A minibinder for a PadR family regulator from Ignisphaera

The site on this PadR family transcriptional regulator from Ignisphaera posed a problem of mixed chemistry. Aliphatic and aromatic side chains lay among lysines, arginines and glutamates, so a partner had to cover greasy surface without stranding charges away from water. All structures and outcomes here were computed, and binding was never measured.

Target sequence: MTRSTKHLDETRSIIDIEFLLVNVRGFFRDLVLYTIAKLGKAYGYAIRRFISQNMRIYVPSSGILYPTLHELEKEGLLKSSTEGKRRVYMLTEKGCEYLSIRIESIEKMIRKISRTIELMEYVGFKELFETLKKLWELEVEPPKPVLDAIKVKIMEINAILSELLRSPPTSTNISNPATSTP

Starting binder, 94 residues in three helices: DLGFIVFLFGAAFVVAARDEWEEAQEELDELDEEFESDDDMDQDEYEKRASEIYNSHREALLDIAEFLASLFGAIYGPEVYELFKRLGEYFFGQ

Co-folded model of the target and the binder:
Amino acid sequence: MTRSTKHLDETRSIIDIEFLLVNVRGFFRDLVLYTIAKLGKAYGYAIRRFISQNMRIYVPSSGILYPTLHELEKEGLLKSSTEGKRRVYMLTEKGCEYLSIRIESIEKMIRKISRTIELMEYVGFKELFETLKKLWELEVEPPKPVLDAIKVKIMEINAILSELLRSPPTSTNISNPATSTP
Amino acid sequence: DLGFIVFLFGAAFVVAARDEWEEAQEELDELDEEFESDDDMDQDEYEKRASEIYNSHREALLDIAEFLASLFGAIYGPEVYELFKRLGEYFFGQ
């Protein structure tokens, strides 16, 4: 998209950022409801642990989780009780209905996130990010021959991935090769 | 577009911060076991100690977030850098 008017583009960017932050917060709220549904009832530690262990998604600090639980209770989506030393949360009927509308999209997003993380780790991004961060901290300036070598490798990676766009190995339309002629 | 960039940033953060995050979770797991077995620890003390564990990892996690915000900002522009700084503050700031 070409930016022809800087003034309008800046206004649109600010709105887009705020809209996106609202959506990120909304997904976290949905994730909390989903987690409580899976556990049946849960206290804050159990929610945090389930999300990090089973979804590999970063769990916010206590300063985000407990206000979120309070807001969801205030909205009537959760209810709480005390069991021993812990405050335990569970979905209300309203919460279950709210979640049922969203559960397929939530599960789809979780699978998409988990798959992306697994692929990034498989191909070596963890080690790459560690190396890049160290170079960035030390303010290393790679010599041009090193940059040229890296450029060649990135071009090769892009060529490999671009081939998937032309001939996907999975979900290939079986109808395309045999039925595309009139 | 911006949704995909945020998705990719989130995935990259989980990958880059894996070891730091898992260390924090192990410490929180140990605290939870102590809470269950220690009749003298109440909920307020538990939450205070949990917050201290998070705070001990906060600087390292923010350093990783700053690195990735810088990387994505170099690729996609300063608005993306600012977005990811704000996301970091939302998740790790108090």

The first trial made the binder substitutions F7L+L28I+I64R. In helix 1, F7 had touched target M109, K112, I113 and T116, and L28 target R48; in helix 2, I64 had met target K133. The variant scored below the starting design. L7 lost target M109, I28 moved to target Y45, and R64 paired with target E130, a salt bridge that perhaps could not repay the altered packing.

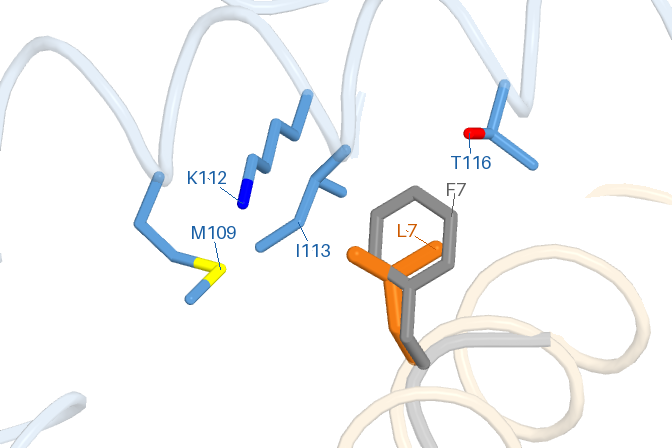
F7L beside target M109, K112, I113 and T116, with the old side chain gray, the new one orange and target residues blue. In every panel, a dashed line is a polar contact in that particular model; only those that persist from model to model count as bonds in the text.

In A12D+E47F+F67Y, binder A12 had rested on target F129, E47 had grazed target Y66, and F67 had covered target L132, K133 and W136. The result was far below the starting design. No reliable binding arrangement emerged, so contacts could not explain it, although a carboxylate pressed against target F129 was a plausible liability.

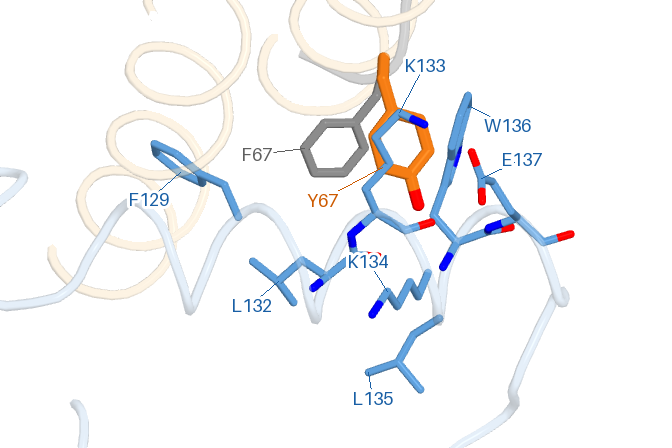
F67Y, laid onto the earlier design's pose, near target F129, L132, K133 and W136.

Next came G10F+A60E+F91L. Binder G10 and A60 had lacked steady partners, while F91 in helix 3 had touched target V24 and P60. This scored above the start and became the working design. F10 reached target Y58 and I113, L91 met target F28 and Y58 and hydrogen-bonded to the latter through its backbone, and E60 had no steady contact. The new nonpolar packing probably helped, though no substitution was tested alone.

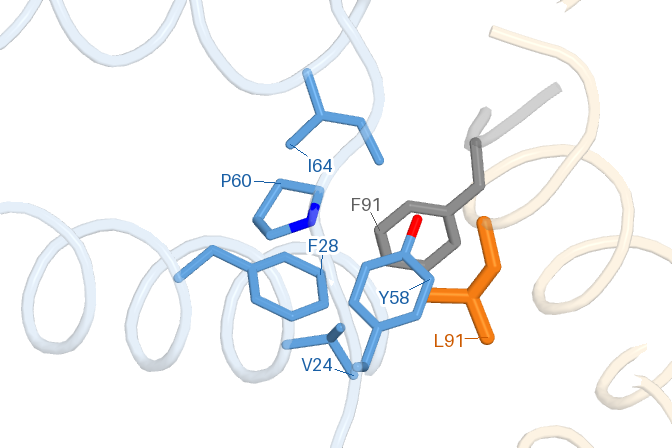
F91L among target V24, F28, Y58, P60 and I64.

Before W21F+Y46H+K48R+F92L, binder W21 had touched target Y58 and V59, hydrogen-bonding to the V59 backbone. Y46 had met target Y45, F92 target Y58, and K48 nothing consistently. Scoring above the working design, the variant replaced it. F21 added target I57, while the other three new side chains made little or no contact. Binder Y54 now bonded to the target V59 backbone, suggesting that the smaller ring let a neighbour take over that role.

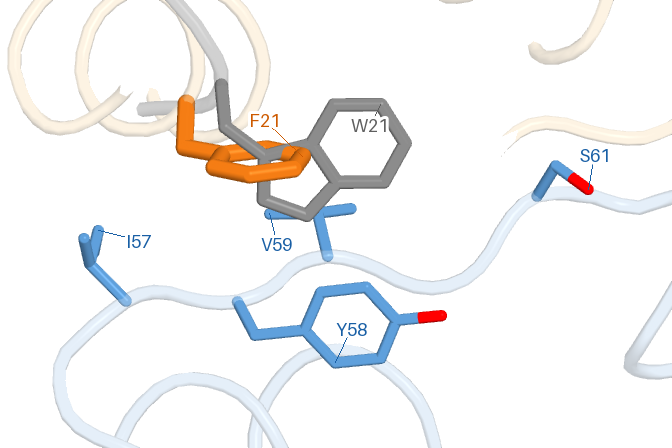
W21F beside target I57, Y58, V59 and S61.

F10L+E47R+Y90W changed one position in each helix. F10 had touched target M55, Y58 and I113, E47 had hydrogen-bonded to target Y66, and Y90 had lain on target V24 and R25. The trial scored about level and was not kept. L10 lost its contacts and R47 the hydrogen bond, while W90 added target F28 and I64, so gains may have offset losses.

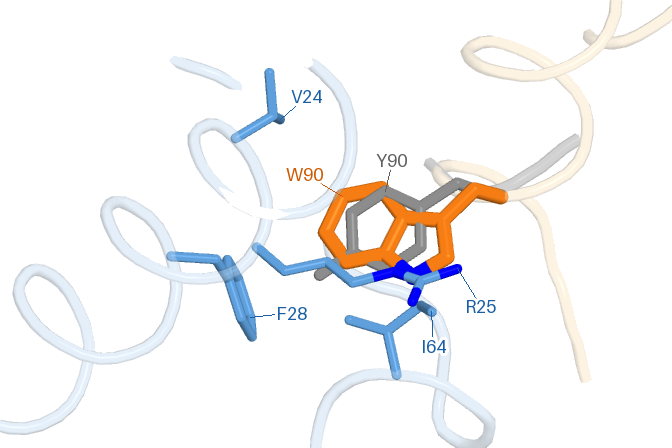
Y90W with target V24, R25, F28 and I64.

For V14P+F21L+E36D, binder V14 had touched target I117, F21 had spanned target I57 to V59, and E36 had paired with target R86. The score hardly moved, and the working design stayed. P14 and D36 kept those partners, while L21 held only target Y58. New packing elsewhere, including binder A11 on target T116, may have compensated.

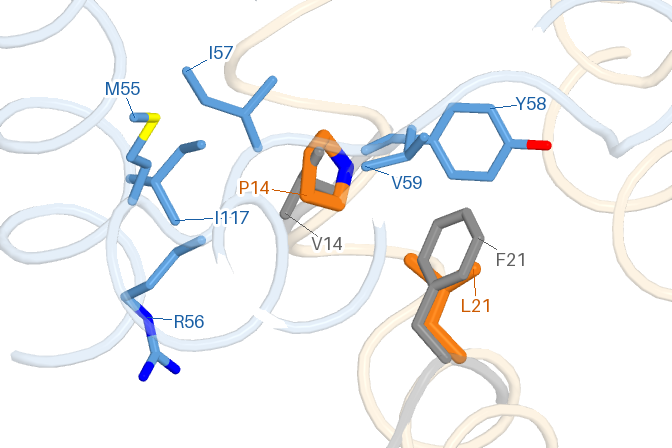
V14P and F21L near target I57, Y58, V59 and I117.

V6A+A11P+V14P altered helix 1, where V6 had met target L20, A11 had brushed target T116, I117 and M120, and V14 had met target I117. It scored on a par with the working design and was left behind. A6 kept its partner, P11 settled against target T116 and M120, and P14 added target I57. Proline usually strains a helix, but closer packing possibly balanced that cost.

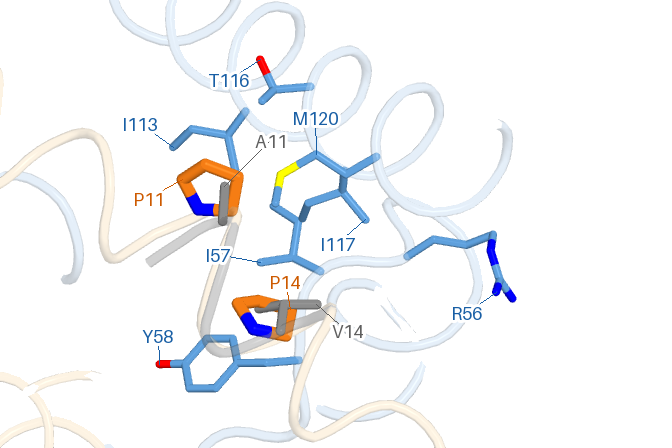
V14P and A11P near target I57, T116, I117 and M120.

In V15A+F21M+D32E+I64R, binder V15 had nestled among target I117, M120, E121, F125, K126 and F129. F21 had covered target I57 to V59, D32 target Y45 and R86, and I64 target K133. The combination fell below the working design. A15 only skimmed its pocket, M21 lost target I57, E32 kept its partners, and R64 turned to target F129 and E130. An underfilled pocket was a likely contributor.

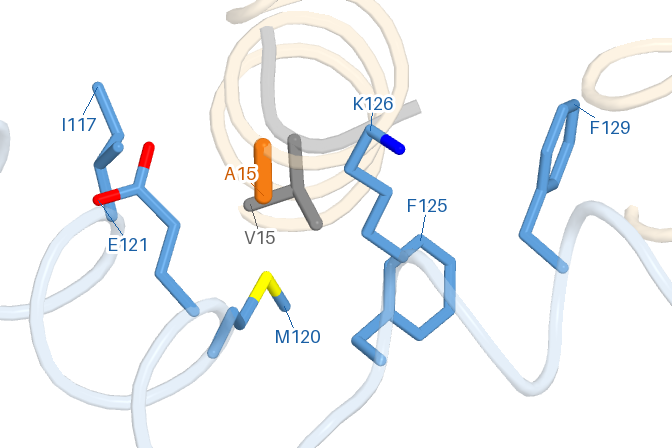
V15A among target I117, M120, E121, F125, K126 and F129.

F7Y+Q25R+F67W+L92P followed. Binder F7 had occupied the patch from target M109 to T116, Q25 had touched target V59, F67 had covered target L132, K133 and W136, and L92 had grazed target S61 and I64. The variant scored below the working design. Y7 added hydrogen bonds to target T116 and the K112 backbone, R25 met target Q53, W67 added target F129, and P92 remained peripheral. The cost of burying a hydroxyl, or of proline in helix 3, may have outweighed these additions.

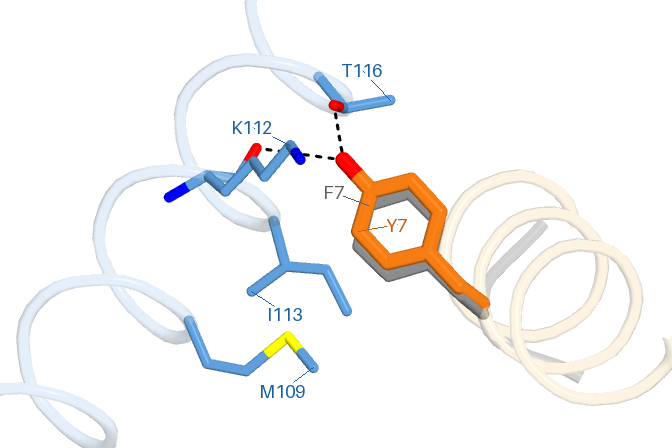
F7Y beside target M109, K112, I113 and T116.

With L2Y+V15I+F21G+Y54W, binder L2 had touched target D16 and L20, V15 its pocket, F21 target I57 to V59, and Y54 target V59 to S61. The score came in below the working design's. Y2 kept only target L20, and I15 retained all the pocket contacts. G21 nearly lost touch and W54 lacked the hydrogen bond to the target V59 backbone, pointing to a poorer fit along that loop.

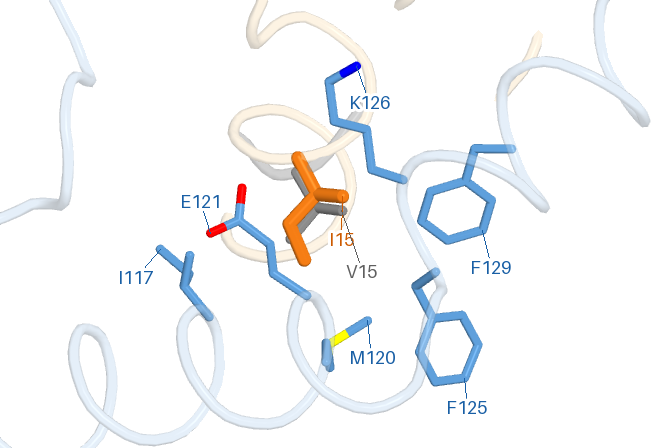
V15I among target I117, M120, E121, F125, K126 and F129.

Of the positions in E23K+I64Q+F84L, only binder I64 had made steady contact, with target K133. This variant scored above the working design and was carried forward. Q64 still lay against target K133, K23 and L84 remained off the interface, and binder L68 gained target F129, while binder E60 lost a salt bridge to target K133. Glutamine might suit a lysine neighbour, but the contacts did not clearly explain the gain.

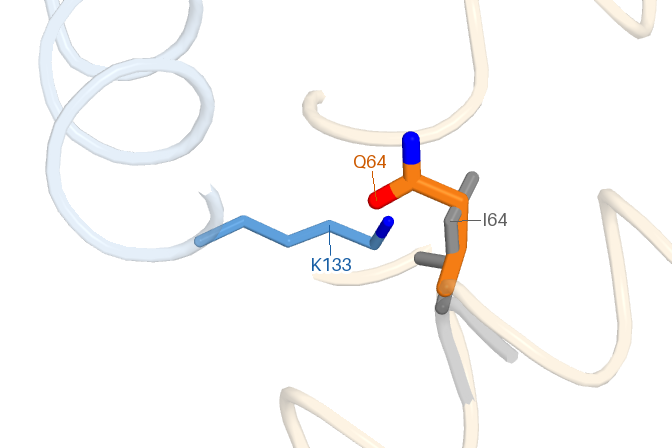
I64Q beside target K133.

In L2V+F4L+L83V, binder L2 had brushed target L20, F4 had lacked a partner, and L83 had touched target I17 and L20. The score was essentially unchanged, and the substitutions were not retained. The new side chains repeated that pattern, suggesting that smaller nonpolar groups sufficed.

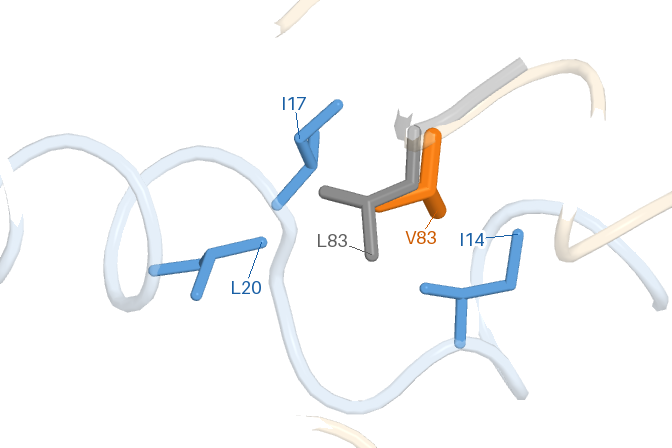
L83V near target I14, I17 and L20.

Before F7Y+V14F+Q94L, binder F7 had held its usual patch, V14 had touched target I57 and I117, and terminal Q94 had shared a backbone hydrogen bond with target G63. This trial scored below the working design. Y7 gained hydrogen bonds but lost target M109, and L94 disengaged. F14 reached target Y58 while binder F10 lost target I57 and Y58, so the two rings possibly competed for space.

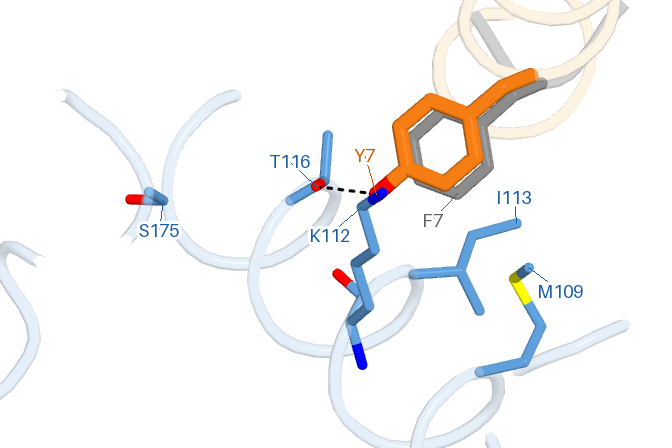
F7Y with target M109, K112, I113 and T116.

F4V+V6E+F7Y+V15Q lay wholly in helix 1, where F4 had been unpartnered, V6 had touched target L20, F7 its patch and V15 its pocket. It landed far below the working design. V4 stayed unpartnered, E6 sat against target L20, Y7 lost target M109, and Q15 kept only target E121 and K126. Polar groups on nonpolar surfaces were the probable cause, since they shed water with little in return.

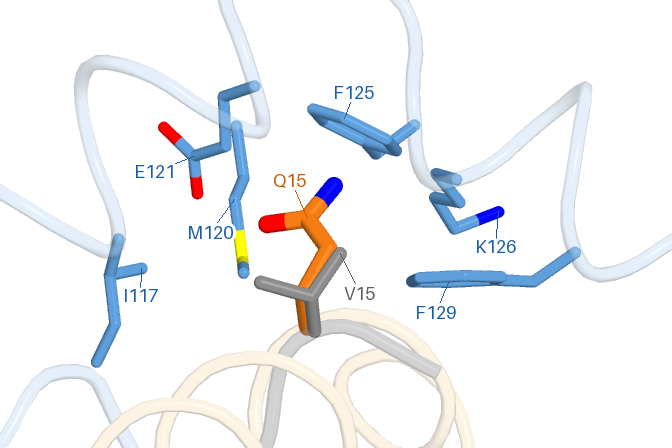
V15Q among target I117, M120, E121, F125, K126 and F129.

In A12M+Q25Y+D38Y, binder A12 had touched target F129, Q25 had met target R49 and Q53 and hydrogen-bonded to target S52, and loop residue D38 had bonded through its backbone to target K85. The variant scored below the working design. M12 added target M120 and Y38 kept the backbone bond, but Y25 lay on target S52 and Q53 without a hydrogen bond. Binder D29 and D32 lost bonds to target Y45 and R86, respectively, and the rearranged polar network may have been less favorable.

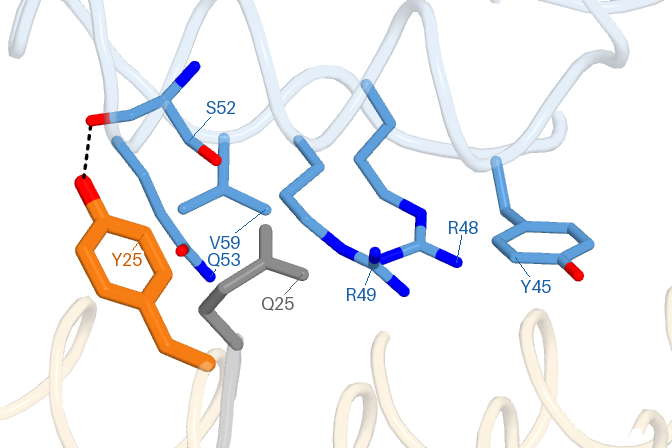
Q25Y near target Y45, R49, S52 and Q53.

The best design carried G10F+A60E+F91L, W21F+Y46H+K48R+F92L and E23K+I64Q+F84L. It scored far above the start, with a confidently predicted interface.

Final sequence: DLGFIVFLFFAAFVVAARDEFEKAQEELDELDEEFESDDDMDQDEHERRASEIYNSHREELLDQAEFLASLFGAIYGPEVYELLKRLGEYLLGQ

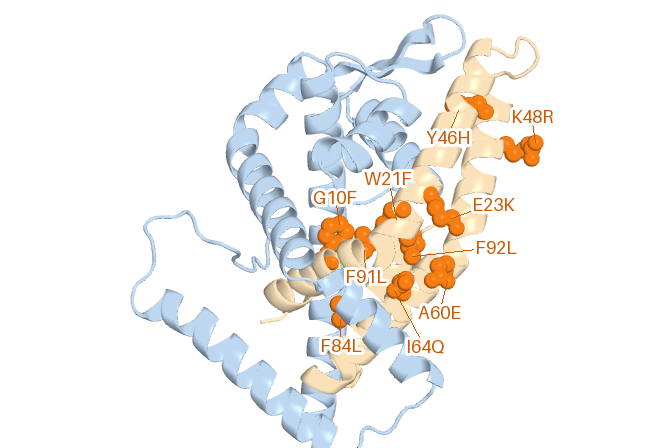
The final complex, with the target pale blue, the binder pale orange and side chains that differ from the start as orange spheres.

The predictions favored a nonpolar face on binder helix 1: a small hydrophobic residue at 6 against target L20, phenylalanine at 7 against target M109 and I113, alanine at 12 against target F129, and valine at 15 in the pocket around target M120 and F125. Binder F10, F21 and L91 gathered around target Y58, with binder Y54 bonding to the adjacent backbone, although leucine at 10 or 21 was tolerated in combination. Binder F67 covered target L132 and W136. Among polar positions, the favored design placed glutamine at 25 and 64, and acidic residues at 29, 32 and 36 facing target R49 and R86.

The predictions disfavored variants with charge at binder 6 or 12, alanine or glutamine at 15, tyrosine at 7, a ring at 14, glycine at 21 or arginine at 64. Because substitutions always came in groups, each of these cautions remained an inference.